# Reshaping a minibinder against a RidA family protein

The surface this binder covers has three parts: a strand near the start of the target chain, the end of a helix with the loop that follows, and an extended stretch near the C terminus. The target is a RidA family protein from Actinomycetes, possibly a single domain of it, and the minibinder has 72 residues.

Target sequence: MRPSTPPPAPTRYRDGTSWEAWAGYSRAARAGTFISVSGTTAPQGAERFPGDTYGQTAAALRRVIEAVEALGGVDSDITRTRILLVPGADVDAASRAHREILGHVAPANSLYFVAGLVGEGLLVEVEADAVLAPGMAVSEDQAVPG

Starting binder: SDDERAERKQRILAKAMKIAREFLEAQGEDVDSAEELPVDDDNVYVYKLKNYIVYIEYDPDENTATVTIRER

Computed backbone of the complex, before any changes:
Amino acid sequence: MRPSTPPPAPTRYRDGTSWEAWAGYSRAARAGTFISVSGTTAPQGAERFPGDTYGQTAAALRRVIEAVEALGGVDSDITRTRILLVPGADVDAASRAHREILGHVAPANSLYFVAGLVGEGLLVEVEADAVLAPGMAVSEDQAVPG
Amino acid sequence: SDDERAERKQRILAKAMKIAREFLEAQGEDVDSAEELPVDDDNVYVYKLKNYIVYIEYDPDENTATVTIRER
Repeated sequence: MRPSTPPPAPTRYRDGTSWEAWAGYSRAARAGTFISVSGTTAPQGAERFPGDTYGQTAAALRRVIEAVEALGGVDSDITRTRILLVPGADVDAASRAHREILGHVAPANSLYFVAGLVGEGLLVEVEADAVLAPGMAVSEDQAVPG
Repeated sequence: SDDERAERKQRILAKAMKIAREFLEAQGEDVDSAEELPVDDDNVYVYKLKNYIVYIEYDPDENTATVTIRER
């Protein structure tokens, strides 16, 4: 039996906010075929979508998809979403945004009210996971077709 | 040596890029317009095209690259 080697460090994607460096996190991380996407809000969501749960959810989900793409996936690789809402946010609006953007994927979904989100005017935060198929290997000798 | 390792990496990446380019051009993609997406890994290269994501990862221990091309 071979001794186990430590798994390689995850590949990380950061979309350039100072919070990532300051708090020590990435927008998303990939280990092998598994991608984890951090809790994600709409960019400038309080200003761009004030009181607008649908708009904040849709923008957050698009940002999640961008993070998955940056790590080699596509939206259909998303297996899990979690929608975190502040109390009083419009649940039906969040669900509509999720259906419109990821309904063709139909990931496992959880939707929760939380006590609050970090940032005034933020109504929605989304987490996601994705699982990818392995890619095709290439070496000096020749490519190995998948 | 460090020079030999760098040259090998470059040769393998060039093969991987050629395979990806040939596939994408056959699909009608404008490969020269691809957007390189930033990742925090010197061995990973990600390109976004209109209809595809390309993910290339070099493994320096195995001297291989993995190419993934996904339709968006």

All structures and outcomes here are computed, so even believable effects on binding remain unmeasured predictions. Each trial makes substitutions in the template, the best design so far, and is compared with it.

## K48M

Problem: What happens when Lys48, on the binder's first strand, becomes methionine?

Solution: The design ranks about level, and the template stays. Lysine forms a salt bridge with the target's Glu69, which uncharged methionine only grazes. That bridge appears dispensable.

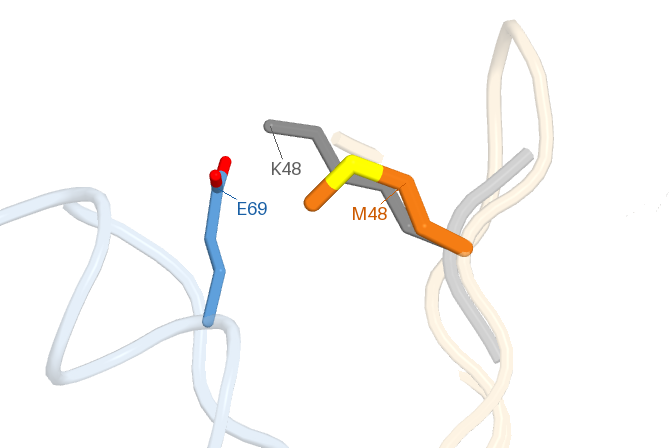
K48M beside the target's Glu69, with the old side chain gray, the new one orange and target residues blue. Only one of the repeated predictions is pictured each time, with dashes for its possible hydrogen bonds; a bond that most other predictions lack is treated as absent in the text.

## R11L

Problem: How does leucine compare with Arg11 in the binder's first helix?

Solution: Predicted affinity holds steady, so arginine stays. The salt bridge to the target's Glu140 disappears and the pose shifts. Other helix contacts with Glu140 and Val138 go too, while new ones, including binder Phe23 against target Met136, may compensate.

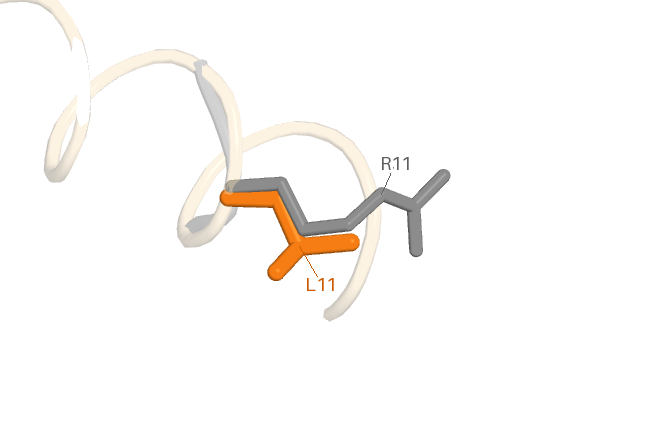
R11L, with the old binder laid onto the new pose and no target residue close enough to draw.

## V46T

Problem: What does threonine do in place of Val46 on the binder's first strand?

Solution: The modelled interface improves, and V46T enters the template. Valine rests against the target's Ala70, near the end of a helix. Threonine, similar in shape, keeps that contact and adds a hydrogen bond to the Ala70 backbone. Helix ends often expose carbonyls, which probably explains why a hydroxyl suits this spot.

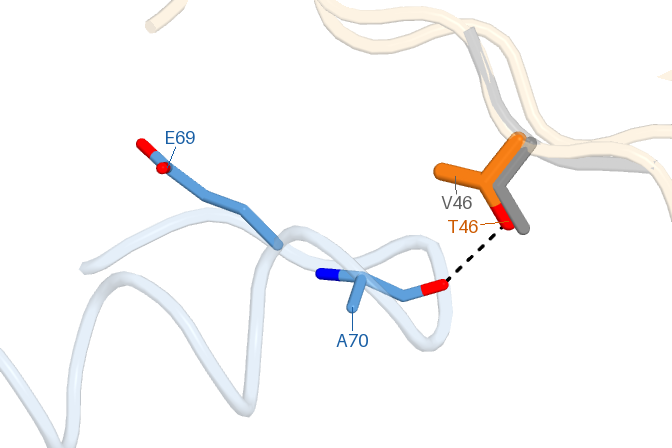
V46T with the target's Glu69 and Ala70.

## R8K

Problem: Does it matter whether the binder's first helix carries arginine or lysine at position 8?

Solution: The score shows no real difference, and Arg8 remains. Lysine still lies against the target's Glu140 but lacks arginine's salt bridge, apparently at little cost.

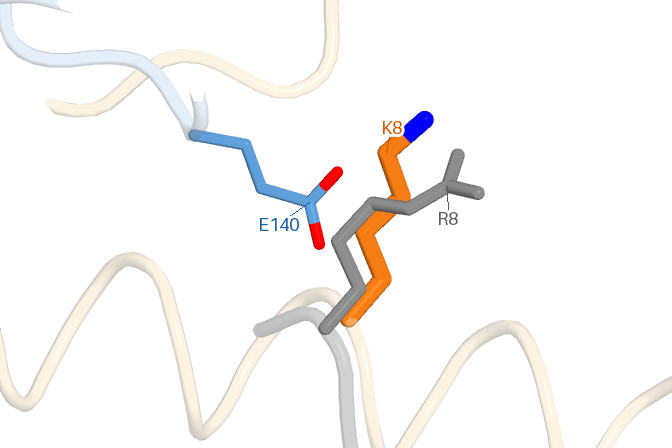
R8K beside the target's Glu140.

## E71Q

Problem: What follows from neutralizing Glu71 on the binder's third strand?

Solution: The ranking hardly moves, and the template is unchanged. Glutamate and glutamine both just brush the target's Val74, so the charge seems to matter little.

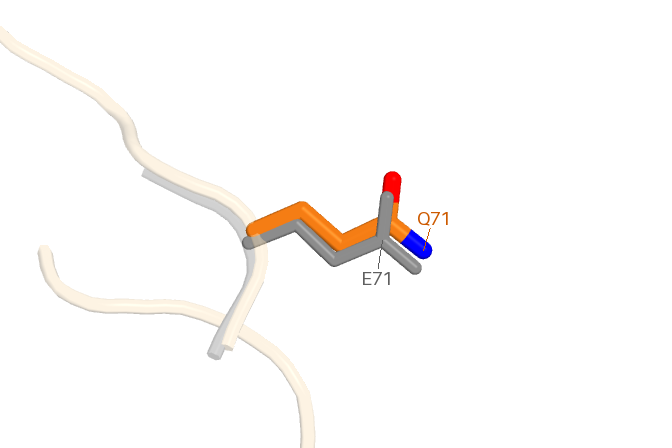
E71Q, with no target residue near enough to show.

## L37Y/T64V

Problem: How does the binder fare with tyrosine at loop position 37 and valine at position 64 on its third strand?

Solution: Predicted affinity rises, and both substitutions are carried forward. Leucine touches the target's Glu69 and Ala70; the larger tyrosine also reaches Glu66 and hydrogen bonds to Glu69. Thr64 only skims the target's Val138 and Ser139, whereas valine settles against Ala137. Either change could be responsible, since they arrive together.

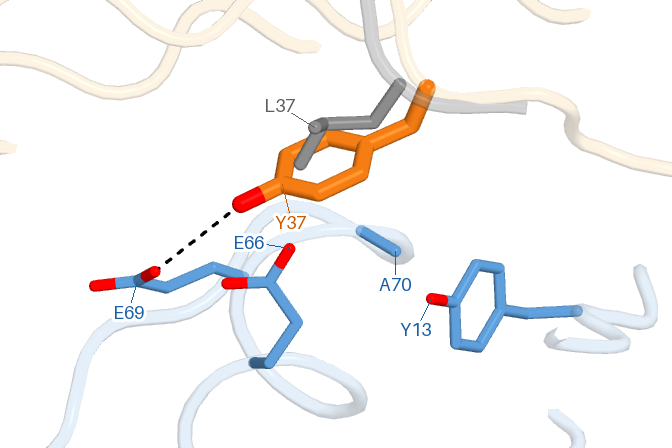
L37Y with the target's Tyr13, Glu66, Glu69 and Ala70.

## A16M/I53M

Problem: What comes of methionines at position 16 in the binder's first helix and position 53 on its second strand?

Solution: This pair is inferior by the score and is dropped. Ala16 touches the target's Val138, while Met16 extends to Ser139 and Glu140. Met53 keeps isoleucine's contact with target Glu69 but loses Gly72. The pose shifts, and binder Arg8 and Arg11 lose their salt bridges to Glu140, although Lys15 gains one. Bulk at 16 may displace the helix, but neither substitution is isolated.

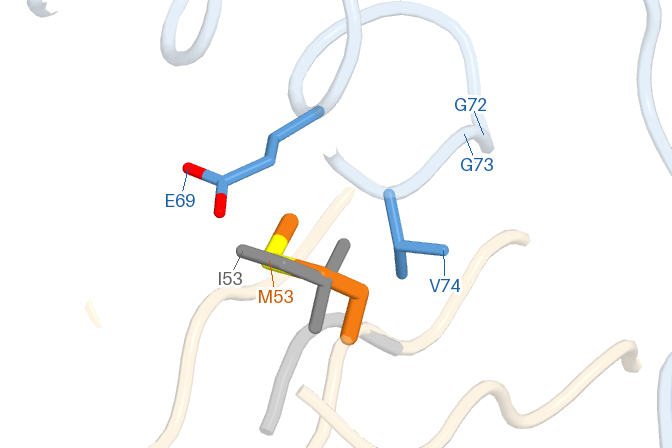
I53M with the target's Glu69, Gly72, Gly73 and Val74.

## R70E

Problem: What is the effect of reversing the charge of Arg70 on the binder's third strand?

Solution: The two designs rank alike, so the template keeps arginine. A salt bridge to the target's Asp77 gives way to like charges in close proximity, while contact with Val74 persists. Binder Ile53 now also meets Val74, perhaps offsetting the loss.

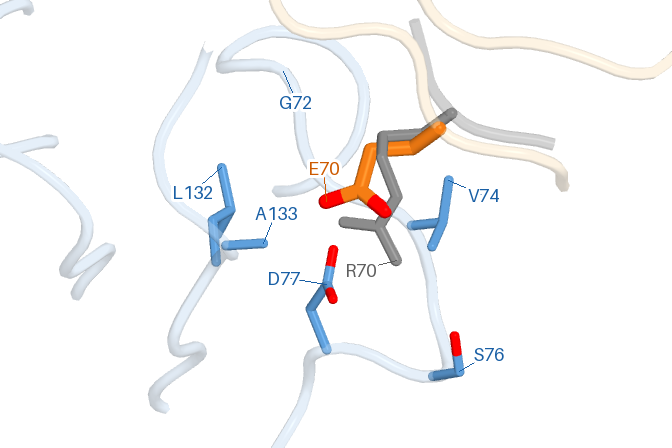
R70E among target residues including Val74, Ser76 and Asp77.

## Y55H/E71L

Problem: How do histidine at 55 on the binder's second strand and leucine at 71 on its third perform together?

Solution: The modelled interface deteriorates sharply, and neither is kept. Tyr55 lies against the target's Arg30, Leu71 and Gly72. The smaller histidine loses Arg30, which forms a salt bridge with binder Glu57 instead. Position 71 of the binder scarcely meets the target either way. Lost aromatic packing is a plausible cause, but the new leucine may share the blame.

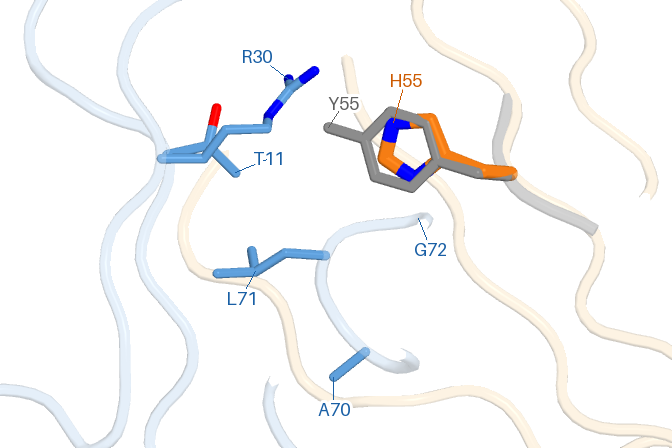
Y55H with the target's Thr11, Arg30, Ala70, Leu71 and Gly72.

## A16I/R70V

Problem: What happens with branched hydrophobic side chains at binder positions 16 and 70?

Solution: The design ranks far lower and is discarded. In the template, Ala16 sits against the target's Val138, and Arg70 meets Val74 and Asp77. The variant has no reliably predicted pose, so its contacts cannot explain the result.

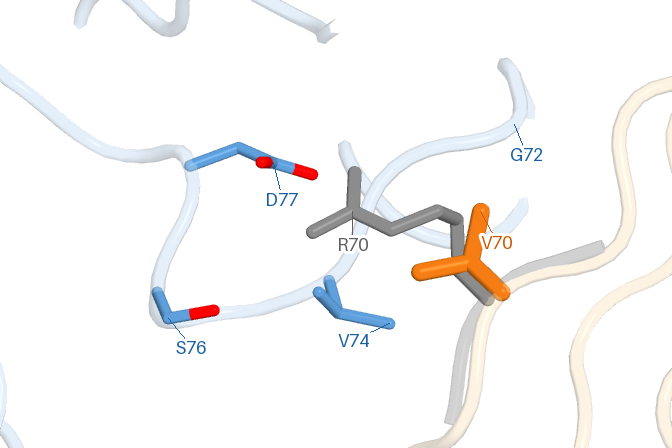
R70V with the target's Gly72, Val74, Ser76 and Asp77.

## E71W

Problem: How does tryptophan do in place of the binder's Glu71?

Solution: Predicted affinity falls, and glutamate stays. Both residues make only glancing contact with the target's Val74. Elsewhere, binder Pro38 leaves target Tyr13, but that also happens with R70E at no evident cost. The contacts offer no clear explanation.

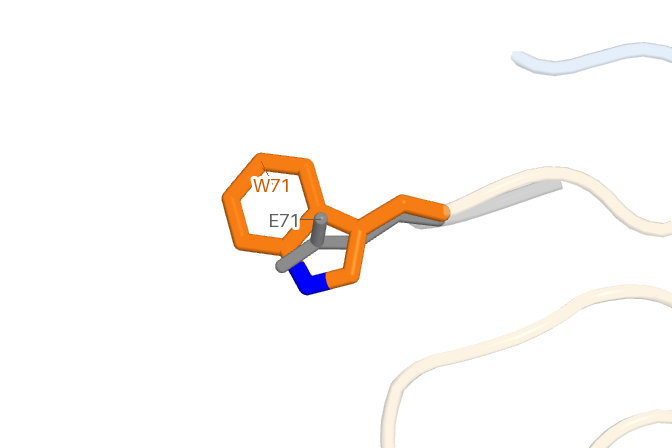
E71W, with no target residue within drawing distance.

## R72L

Problem: What changes when the binder's C-terminal Arg72 becomes leucine?

Solution: By the score, very little, and the template stands. A salt bridge with the target's Glu69 becomes a packing contact with the same residue. As at binder position 48, an individual charge pair with Glu69 seems optional.

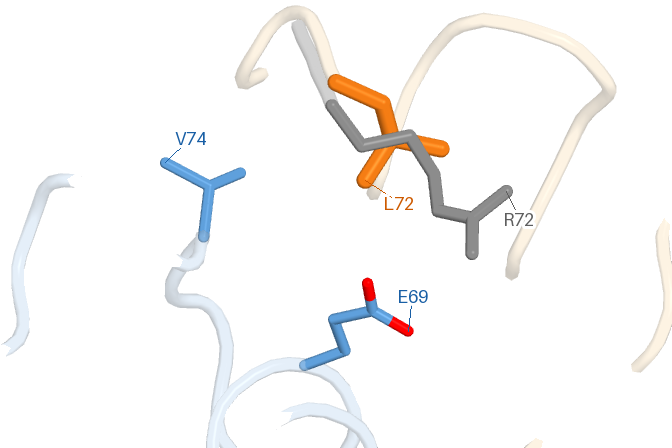
R72L near the target's Glu69 and Val74.

## R70V

Problem: How does valine at binder position 70 behave on its own?

Solution: It ranks lower and is not adopted. Valine keeps the contact with the target's Val74 but loses the Asp77 salt bridge. Glutamate loses that bridge without penalty, so the likelier trouble is a nonpolar side chain in a polar setting. The drop is milder than with A16I/R70V, suggesting that isoleucine at 16 adds harm there.

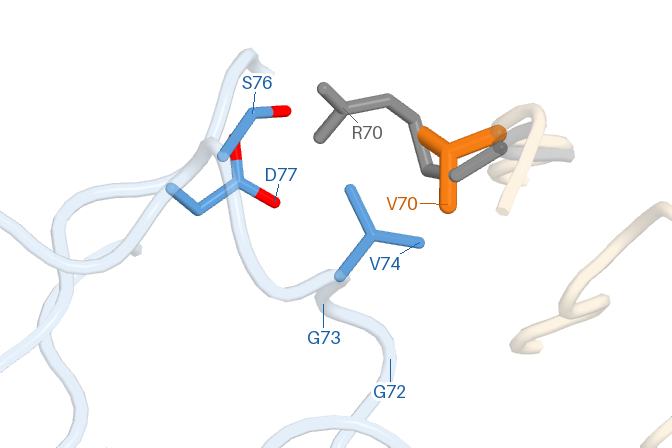
R70V with the target's Gly72, Gly73, Val74, Ser76 and Asp77.

## A20V

Problem: What does enlarging Ala20 to valine do in the binder's first helix?

Solution: The variant is superior by the score and becomes the template. Neither residue has a lasting contact with the target, so the interface does not explain this. Valine might fill space within the binder and steady its fold, but that is conjecture.

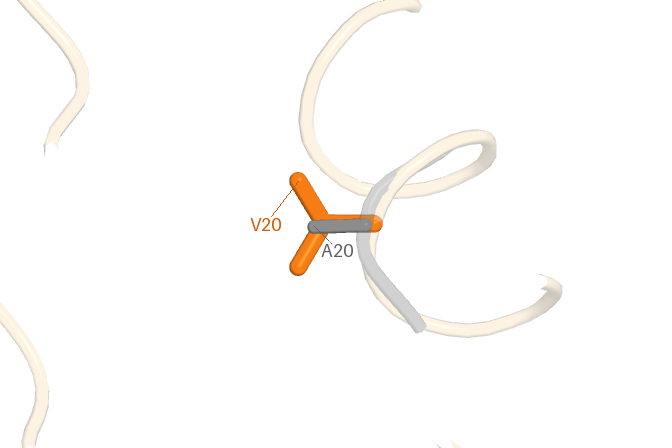
A20V, with no target residue close enough to appear.

## T68N

Problem: How does asparagine compare with Thr68 on the binder's third strand?

Solution: Predicted affinity rises, and T68N joins the template. Threonine hardly reaches the target's Gly72 and Gly135. Asparagine hydrogen bonds to target Arg30 and the backbone of Ala133, while neighbouring binder Val67 gains packing against Met136. An amide can both donate and accept hydrogen bonds, which probably suits these partners.

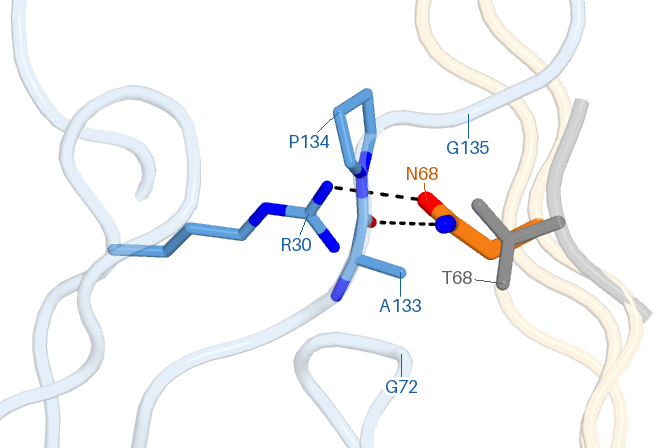
T68N with the target's Arg30, Gly72, Ala133, Pro134 and Gly135.

## I12V/R70S

Problem: What results from shortening both Ile12 in the binder's first helix and Arg70 on its third strand?

Solution: The modelled interface is about as good as before, and neither substitution is retained. Valine keeps the target's Glu140 but loses Ser139. Serine still touches target Val74 and trades the Asp77 salt bridge for a hydrogen bond to the Gly72 backbone. This fits a preference for polar residues at 70, though the substitutions could mask each other.

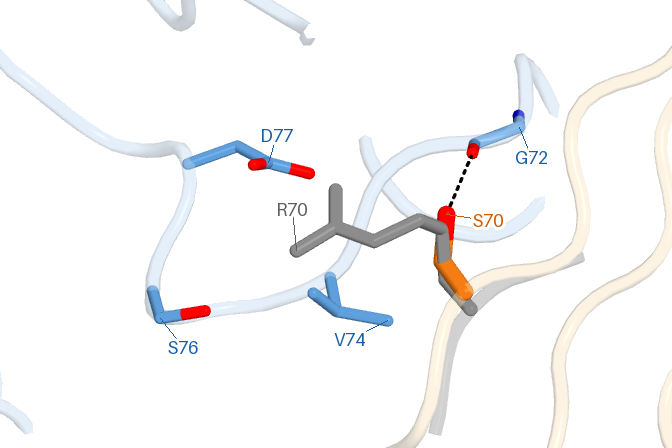
R70S with the target's Gly72, Val74, Ser76 and Asp77.

## K15H

Problem: What happens when histidine replaces Lys15 in the binder's first helix?

Solution: The modelled interface deteriorates, so lysine stays. Both residues touch the target's Val138. Lysine hydrogen bonds to the Ser139 backbone, whereas histidine contacts Gln142 and bonds to its backbone instead. A long, flexible, positive side chain may better suit this acidic tail.

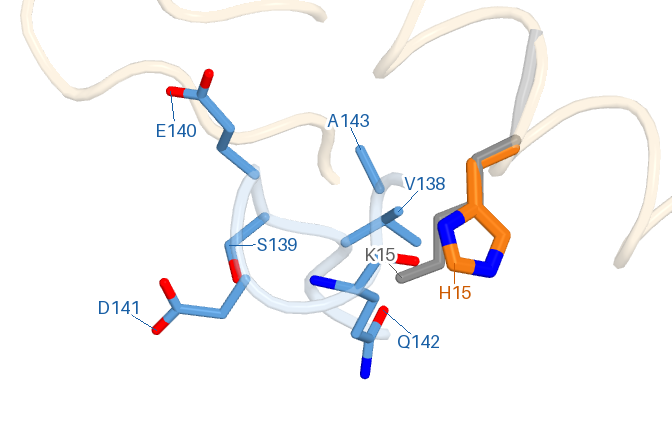
K15H along the target's tail, from Val138 to Ala143.

## I12V

Problem: What does valine at binder position 12 do alone?

Solution: Predicted affinity is essentially unchanged, and the template keeps isoleucine. Contact with the target's Ser139 again disappears, while binder Asn63 gains a hydrogen bond to Glu140, as in the paired trial. This suggests that R70S is also close to neutral.

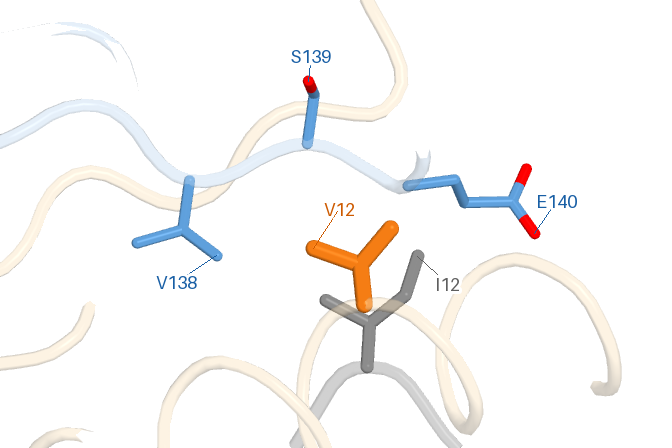
I12V beside the target's Val138, Ser139 and Glu140.

## N68M

Problem: How does methionine perform in place of the binder's Asn68?

Solution: It is inferior by the score, and asparagine remains. Methionine rests against the target's Leu132 but gives up the hydrogen bonds to Arg30 and Ala133. Together with the threonine comparison, this suggests that well-placed polar groups matter more here than hydrophobic bulk.

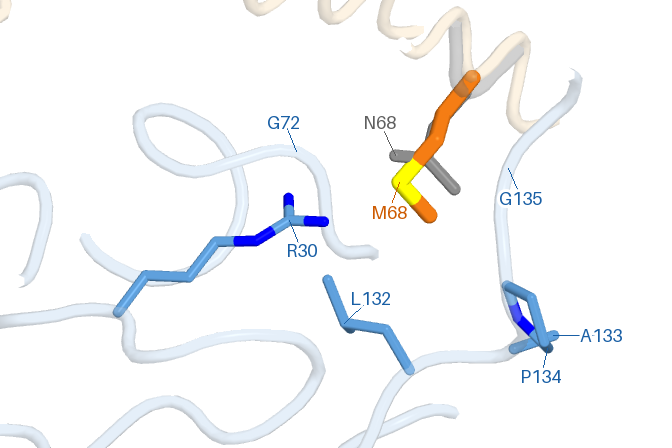
N68M among target residues including Arg30, Leu132 and Ala133.

## What this target wants

The best design carries A20V/L37Y/V46T/T64V/T68N. It ranks far higher than the starting binder, and its interface is predicted with confidence.

Final binder: SDDERAERKQRILAKAMKIVREFLEAQGEDVDSAEEYPVDDDNVYTYKLKNYIVYIEYDPDENVATVNIRER

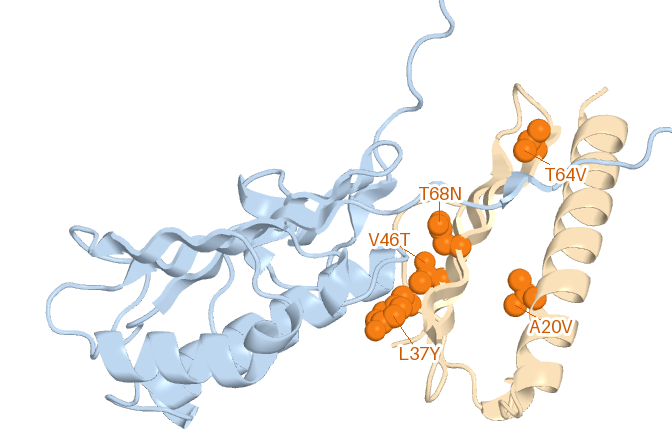
The whole final complex, with the target pale blue, the binder pale orange and the side chains that differ from the start as orange spheres.

The modelled interface rests on backbone pairing: binder Ala65 and Val67 with target Val138 and Met136, and binder Asp40 with target Arg12. Around this frame, the predictions favor a small hydroxyl side chain at binder position 46 for the target's Ala70 backbone, an amide at 68 for Arg30 and Ala133, and lysine over histidine at 15 beside the tail. They also favor Tyr37 against the target helix together with Val64 against Ala137, and valine at 20 for reasons the contacts leave open.

On the weaker evidence of paired substitutions, the predictions favor keeping binder Ala16 small against target Val138, Ile53 against Gly72 and Tyr55 against Arg30. Binder position 70 appears to need polarity more than a particular charge, and the salt bridges from 8, 11, 48 and 72 each look replaceable. The computed results argue against valine at 70, methionine at 68 and tryptophan at 71.